Target, a Fido domain-containing protein from Alkalihalophilus: MQVKEYKPSSYNLDAYPILFELENHMRDTIFLNKKYYDPKDIPHVMTFSMLYLQLQKQYSKGNRAFSHLMLAFIEKSLPIRNKVCHMEEITEDEFDTLELCLKLVRIGIKNRDYKFNK

Starting binder, a nanobody (VHH): QVQLQESGGGLVQAGGSLRLSCAASGSFFSRLISGWYRQAPGKQRELVAVINNPQKAYADSVKGRFTISRDNAKNTVYLQMDSLRPEDTAVYYCNAERVLVPDYDYWGQGTQVTVSS

Backbone model:
């Protein structure tokens, strides 16, 4: 007796560690400087989209921990993350967008860490 | 596994144009994020532009003046630099990498771009 096997695409498989790291960088950045957030406005659990909206809110208040470019690519990643979370197959272009997003975020964090160590 | 060779640098007057090329060896190049970085004397290496398939991103300082492009058939990434300014003077480095695999982080040796007033 054979049972039908289902296999996720390699793009969906590889997207999870990218999204995992990205969400943790977003979360860490939100709490980096309490000048830019009110604890009463922070939900107990934040989804990817809630993390993005909080980062946008902090950016409008003058927080530049993430640049406008980094936030733009986080925004592009929202619908792709939703597809991954709903077990929808993502395309190569969608995966490449996530990968570029993480690269840009890593660059921004490295530049921020360099300034702190000067 | 992947080797990168920049070309196209040189001396140019402000307002001029240059096109940098980064030729790559290896069958994996088309699956890497490609980018251009630059380092001016006394400064840290900074991102100029990146490309991954149809998505492109630019540093604010070059947006609207520089264009990154990629020809997978030729294993080559380009940086078209227009409206050059003296502040663009730097060594320009080609980079190719994958974010999940640290060993796939490749750099060229750089090409000098000098923009005179």
């Amino acid at each position: 007796m054979q049972v039908k096997e289902y296999k996720p695409s390699s793009y969906n498989l590889d997207a999870y560690p990218i999204l995992f790291e990205l969400e943790n960088h977003m979360r860490d950045t939100i709490f980096l400087n309490k000048k830019y957030y009110d604890p009463k406005d922070i939900p107990h659990v934040m989804t990817f989209s809630m993390l993005y909206l909080q980062l946008q809110k902090q950016y409008s208040k003058g927080n530049r921990a993430f640049s406008h470019l980094m936030l733009a690519f986080i925004e592009k990643s929202l619908p792709i993350r939703n597809k991954v979370c709903h077990m929808e197959e993502i395309t190569e272009d969608e995966f490449d967008t996530l990968e570029l997003c993480l690269k840009l975020v890593r660059i921004g964090i490295k530049n921020r860490d360099y300034k702190f160590n000067k | 596994q992947v080797q990168l060779q920049e070309s196209g640098g040189g001396l140019v007057q402000a307002g001029g144009s240059l096109r940098l090329s980064c030729a790559a060896s290896g069958s994996f190049f088309s699956r890497l994020i490609s980018g251009w970085y630059r380092q001016a004397p006394g400064k840290q290496r900074e991102l100029v532009a990146v490309i991954n398939n149809p998505q492109k991103a630019y540093a604010d300082s070059v947006k609207g003046r520089f264009t990154i492009s990629r020809d997978n058939a030729k294993n080559t990434v380009y940086l078209q630099m227009d409206s050059l300014r003296p502040e663009d003077t730097a060594v320009y480095y080609c980079n190719a990498e994958r974010v999940l695999v640290p060993d796939y982080d490749y750099w060229g040796q750089g090409t000098q771009v000098t923009v005179s007033s």

The site is a helical surface combining acidic side chains (E92, D93, D96, E99), basic ones (K103, R106, K110) and hydrophobic ones (I18, L69, F73, L100, I107). Numbering is sequential along each chain rather than by an antibody scheme. Target residues are marked as such below, and all others belong to the nanobody. Nothing here is measured: the structures are predicted, and each edit's effect is inferred from how the modelled interface is rated. The starting design is the first lead.

Problem. How does Y58F/N95G/L100H compare with the starting design?

Solution. Y58F/N95G/L100H is predicted to bind far more weakly. Originally, Y58 in CDR2 grazes target L69, while in CDR3, N95 hydrogen-bonds to target K103 and L100 rests on target P17 and I18. Glycine removes a polar partner and histidine is less hydrophobic than leucine, but the candidate cannot be placed reliably, so the cause is uncertain.

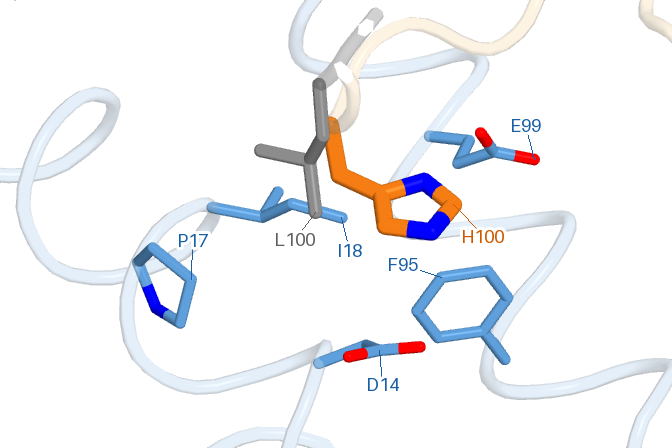
L100H near target P17 and I18, with the old side chain gray, the new one orange and target residues blue. In every panel, a dashed line is a polar contact in that particular model; a bond that most other predictions lack is treated as absent in the text.

Problem. What does N53F/A57L/R98T do to predicted binding?

Solution. N53F/A57L/R98T scores far below the current lead. In the lead, N53 lies at the fringe of target D93 and D96, A57 sits against target L69, F73 and L104, and R98 forms a salt bridge with target E99. A phenyl ring beside acids, crowding at 57 and the lost charge could each hurt, though no dependable complex emerges to distinguish them.

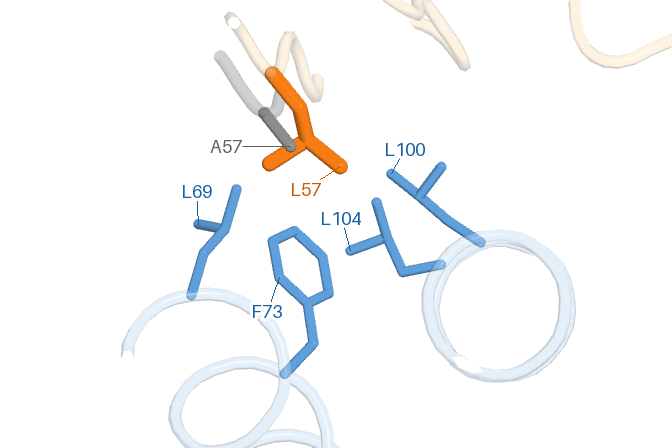
A57L beside target L69, F73, L100 and L104.

Problem. How does the conservative set I33L/R98K/L100I fare?

Solution. I33L/R98K/L100I leaves predicted binding about the same. L33 in CDR1 still contacts target E99, L100 and K103, and I100 still covers target P17 and I18. K98 loses the salt bridge to target E99, which gains a hydrogen bond from N52, and N95 releases target K103. The similar side chains appear tolerable together, and the lead stays.

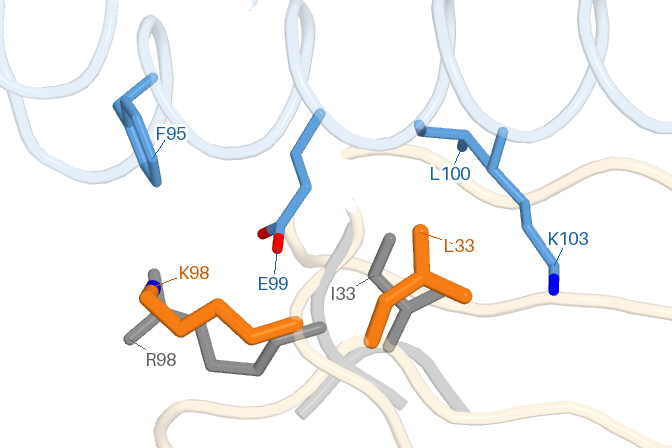
I33L and R98K with target F95, E99, L100 and K103.

Problem. What follows from P54K, in CDR2?

Solution. With P54K, predicted binding is much stronger. Proline merely rests against target D93, whereas lysine keeps that contact and adds a salt bridge. Nearby Q55 gains a hydrogen bond to target T97, although N52 and A57 lose some packing. Charge pairing is a likely contributor, and freeing the backbone from proline's ring may also help. This candidate becomes the current lead.

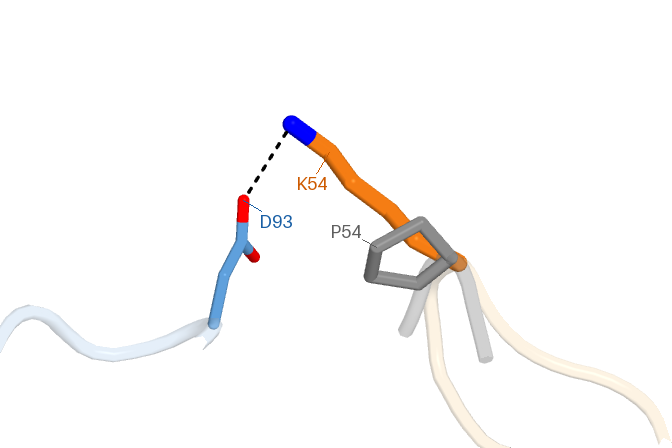
P54K next to target D93.

Problem. What happens when CDR3 takes R98H?

Solution. R98H is predicted to impair binding. Histidine, shorter and mostly uncharged, makes no lasting target contact where arginine pairs with target E99. R31 in CDR1 also loses the salt bridges it makes in the lead with target E92 and D96. The cost plausibly comes from this wider retreat from the acidic patch.

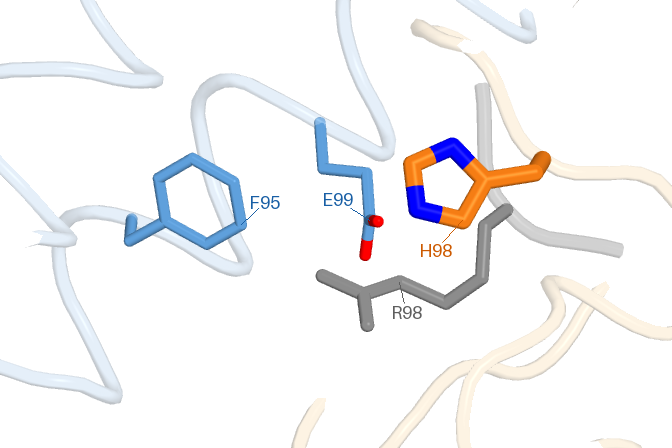
R98H near target F95 and E99.

Problem. Does K56T, in CDR2, alter the modelled interaction?

Solution. K56T scores about level with the current lead. Lysine and threonine alike only skim target F73, so the lysine seems to contribute little. The edit is not kept at this step.

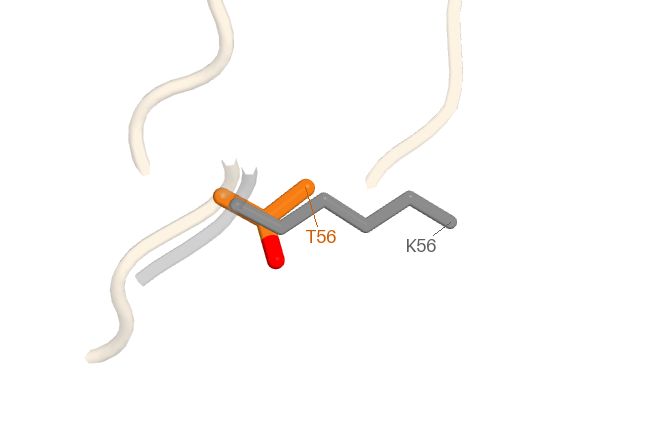
K56T, with no target residue close enough to be drawn.

Problem. Where does I33F/Y58A/N95T stand against the current lead?

Solution. I33F/Y58A/N95T is predicted to bind much more weakly. F33 meets the same target residues as isoleucine, E99, L100 and K103, and position 58 remains peripheral. T95 loses the hydrogen bond to target K103, and R31 leaves target E92 and D96. The bulkier ring may disturb its neighbours, but its effect cannot be separated from the other edits.

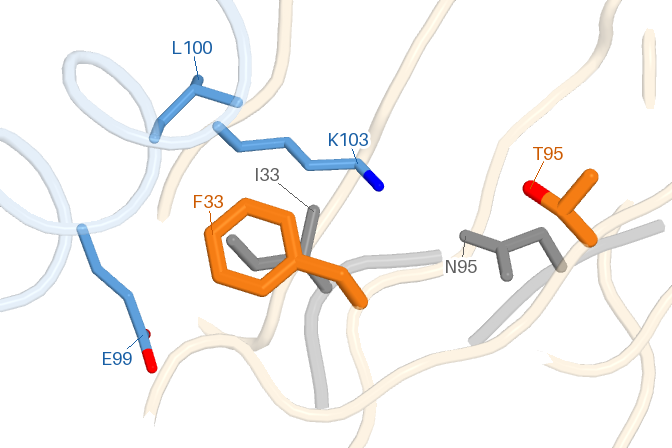
I33F and N95T with target E99, L100 and K103.

Problem. What is the effect of R31M?

Solution. Under R31M, the modelled interaction gets weaker. Arginine lies against target E92 and forms salt bridges with it and target D96, while methionine holds no stable contact. Because methionine is also long but uncharged, this single edit suggests that the positive, hydrogen-bonding tip is what suits these acids.

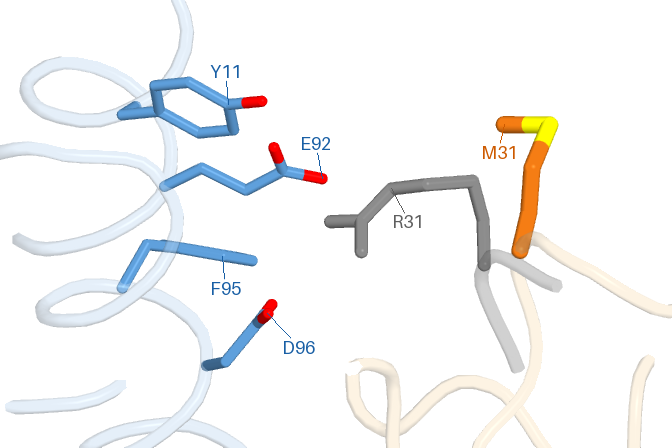
R31M near target Y11, E92, F95 and D96.

Problem. What comes of K54R/Q55E/Y58W, all in CDR2?

Solution. K54R/Q55E/Y58W leaves predicted binding essentially unchanged. R54 lies against target D93 and D96 without lysine's salt bridge. E55 retains the hydrogen bond to target T97, pairs with target K76 and reaches target F73 and L100. W58 hardly meets target L69, and N95 loses its bond to target K103. Gains and losses may cancel, and the lead is retained.

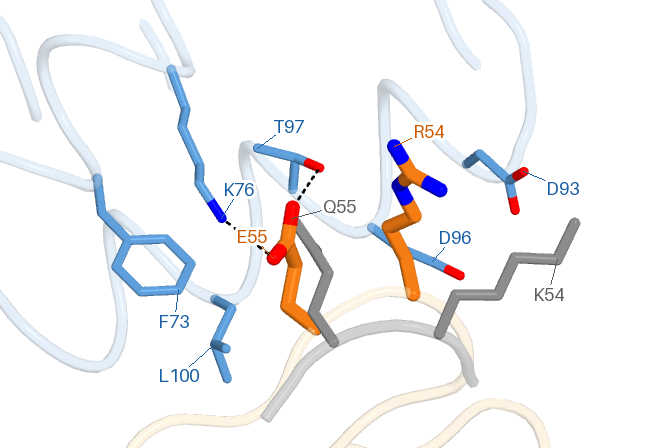
Q55E and K54R with target F73, K76, D93, D96, T97 and L100.

Problem. What does Y58F do on its own?

Solution. Y58F makes no clear difference to predicted binding and is not adopted. Either ring only brushes target L69, so the hydroxyl appears dispensable, and a lost contact between L100 and target D14 has no evident cost. This points to N95G, L100H or their combination with Y58F as the source of the first candidate's drop.

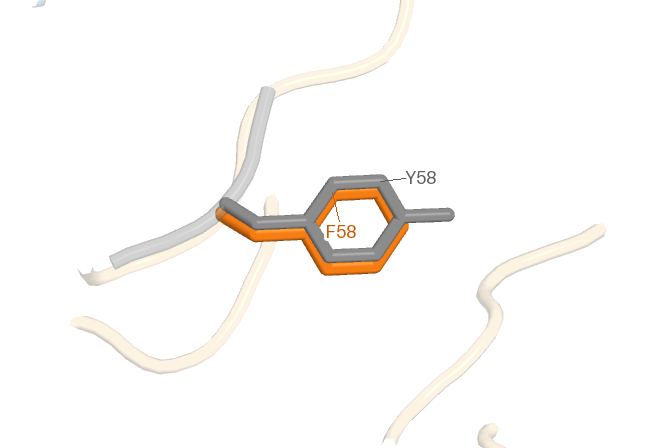
Y58F, with no target residue near enough to be shown.

Problem. How does the interface respond to I33R/Y58V/R98M?

Solution. I33R/Y58V/R98M is predicted to impair binding severely. The lead's I33 sits against target E99, L100 and K103, so arginine would put a long, charged side chain beside a leucine and a like charge. M98 cannot form a salt bridge with target E99, while V58 replaces a marginal contact. These explanations are tentative because the binder finds no trustworthy position.

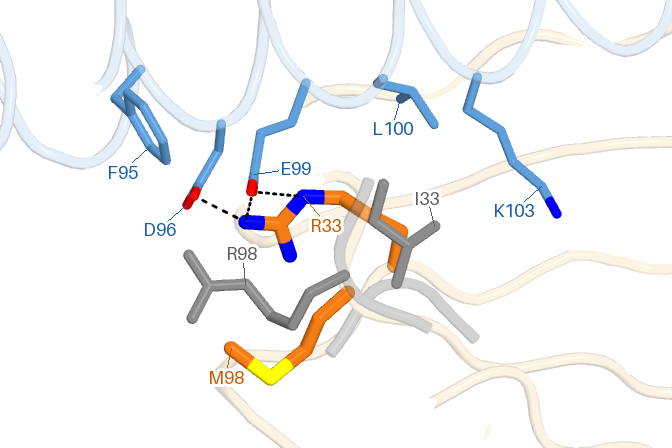
I33R and R98M near target F95, D96, E99, L100 and K103.

Problem. What is predicted for I33T alone?

Solution. With I33T, predicted binding is weaker. Threonine hydrogen-bonds to target E99 and still touches target K103, but loses isoleucine's packing on target L100. The salt bridges from K54 to target D93 and from R98 to target E99 also disappear. A polar group here seems to rearrange the surrounding interactions at a cost its own hydrogen bond does not repay.

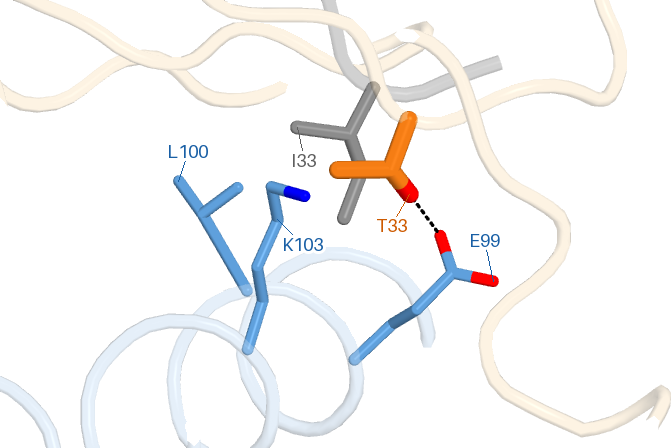
I33T beside target E99, L100 and K103.

Problem. How does K54G/R98H/V99I compare with the current lead?

Solution. K54G/R98H/V99I scores roughly the same, so the lead stands. G54 and H98 give up their salt bridges to target D93 and E99, and R31 loses its own. However, N52 and N53 gain hydrogen bonds to target E99 and D96, respectively. I99 in CDR3 keeps valine's packing on target I18, E99, L102 and K103 and extends it to target R106, though its backbone bond to target E99 goes. Since R98H alone lowers predicted binding, the other edits apparently compensate, and lysine at 54 is not indispensable.

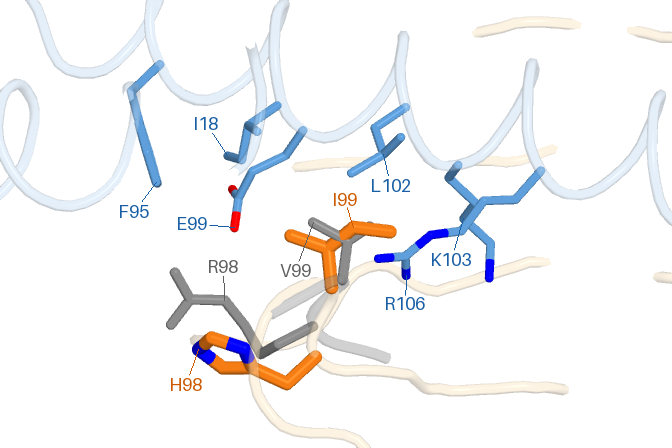
V99I and R98H with target I18, F95, E99, L102, K103 and R106.

Problem. What results from R31E/N53D/K54R?

Solution. With R31E/N53D/K54R, the modelled interaction gets far weaker. E31 loses arginine's hold on target E92 and D96, and D53 barely reaches target D96, although R54 maintains the salt bridge with target D93. The binder shifts, separating I33 from target L100, Y37 from target K103 and L47 from target I107. Repulsion between the added acids and the acidic patch is a reasonable explanation.

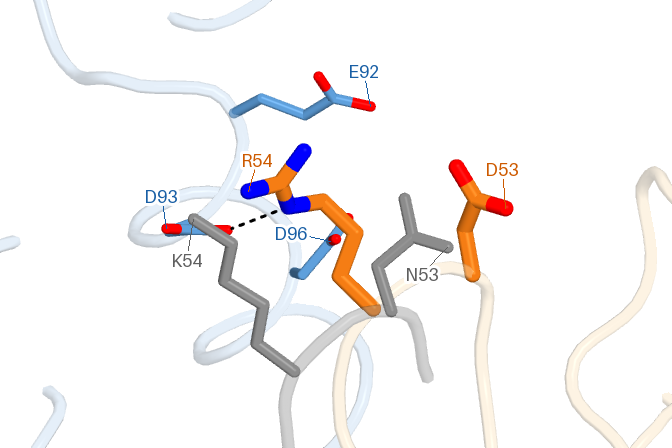
K54R and N53D near target E92, D93 and D96.

Problem. What is the outcome of I33V/K56T/V99I?

Solution. I33V/K56T/V99I is predicted to bind more tightly. The smaller V33 stays nonpolar and retains target E99 and K103 while releasing target L100. I99 adds packing on target R106 and keeps its backbone bond there, and T56 remains marginal. R31 moves from target E92 to lie on target F95 and pair with target E99, while Y37 loses its bond to target K103.

K56T alone is neutral, which suggests that the resized side chains at 33 and 99 matter more, though neither is tested singly. All three edits join P54K in the current lead.

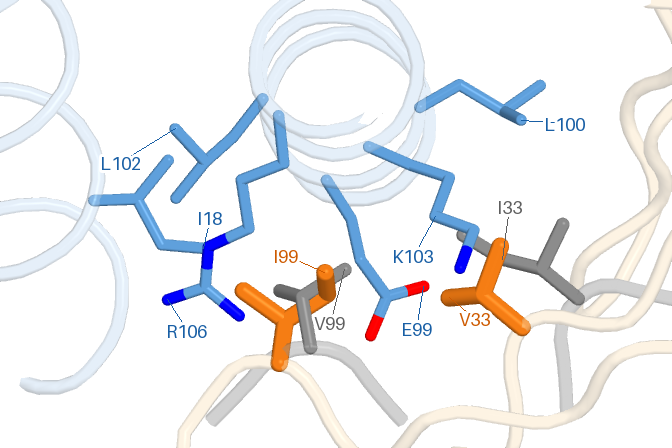
V99I and I33V with target I18, E99, L100, L102, K103 and R106.

Problem. How does Q55V/E97Q/D105N affect the prediction?

Solution. Q55V/E97Q/D105N scores far below the current lead. V55 packs against target F73, D96 and L100 but cannot reproduce glutamine's hydrogen bonds to target T97 and the backbone of target D93. In CDR3, Q97 replaces salt bridges to target K103 and R106 with a hydrogen bond to the lysine, and N105 loses the pairing with target K110. I99 also loses some packing. Neutralizing acids that face a basic stretch probably accounts for part of the drop.

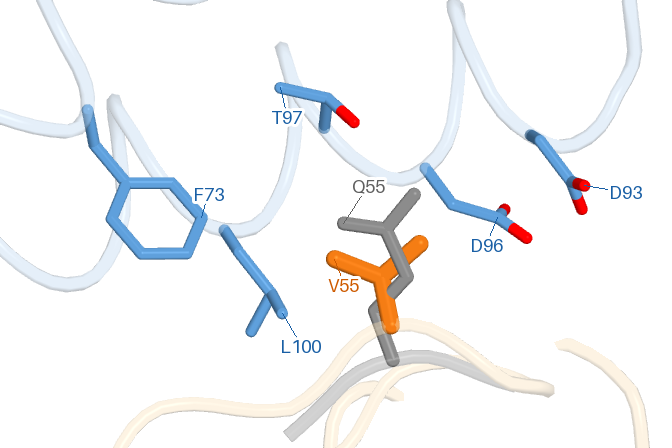
Q55V among target F73, D93, D96, T97 and L100.

Problem. And how does N53R/Q55V/E97Q fare?

Solution. N53R/Q55V/E97Q is predicted to bind more weakly than the current lead. R53 turns asparagine's hydrogen bonds with target E92 and D96 into salt bridges, but R31 loses target F95, D96 and E99, perhaps through competition between the arginines. V55 and Q97 give up the same polar contacts as before. The drop is smaller than the previous one, which could reflect keeping D105, adding R53 or both.

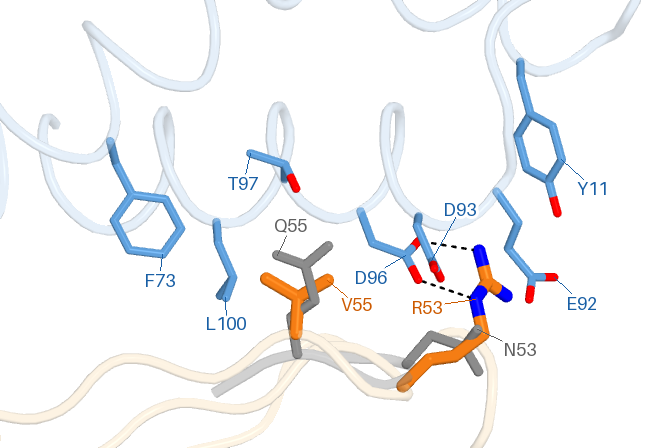
Q55V and N53R with target residues including F73, E92, D93, D96 and T97.

Problem. What does V101R, in CDR3, do?

Solution. V101R scores below the current lead. Neither valine nor arginine makes a persistent target contact, so the contacts do not explain this result.

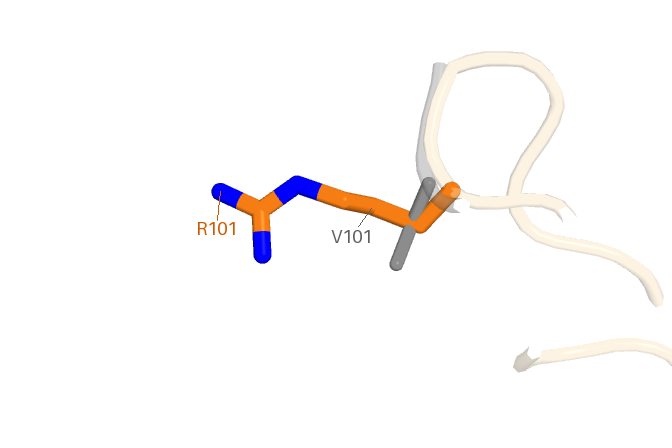
V101R, with no target residue within drawing range.

The best design overall carries I33V/P54K/K56T/V99I, and its predicted binding is much stronger than the starting design's, with a confidently modelled interface.

Final sequence: QVQLQESGGGLVQAGGSLRLSCAASGSFFSRLVSGWYRQAPGKQRELVAVINNKQTAYADSVKGRFTISRDNAKNTVYLQMDSLRPEDTAVYYCNAERILVPDYDYWGQGTQVTVSS

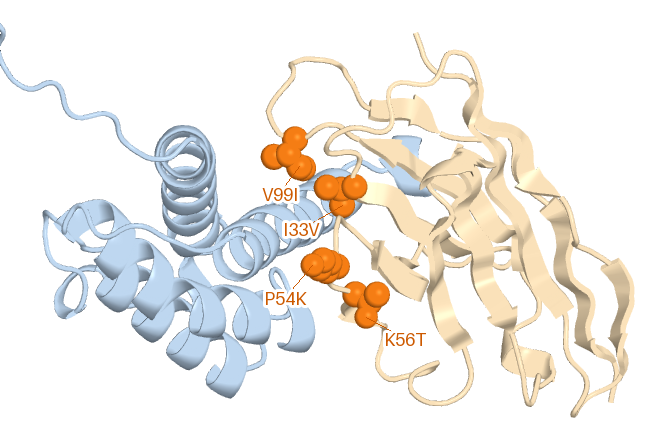
The whole final complex, with the target pale blue, the binder pale orange and side chains that differ from the start as orange spheres.

For this target, the predictions favor positive and hydrogen-bonding side chains opposite the acidic patch of target E92, D93, D96 and E99. R31 supplies the charge, while N52, N53 and Q55 supply hydrogen bonds. Lysine is favored over proline at 54, and arginine over histidine at 98, although neither is a steady contact in the final model. Opposite target K103, R106 and K110, the predictions favor keeping the acids E97 and D105 and the polar N95, on evidence from combined edits.

They also favor a compact aliphatic residue at 33 and branched hydrophobic residues at 99 and 100, against the surface around target P17, I18 and L102. A57 rests on target L69 and F73, and framework Y37, L47 and W107 cover target L104, I107 and F116. The peripheral positions 56 and 58 tolerate some variation.

The changes to avoid, by these predictions, are acids facing the acidic patch, loss of charge at 31, a polar or bulky side chain at 33, neutralizing the CDR3 acids, and arginine at 101.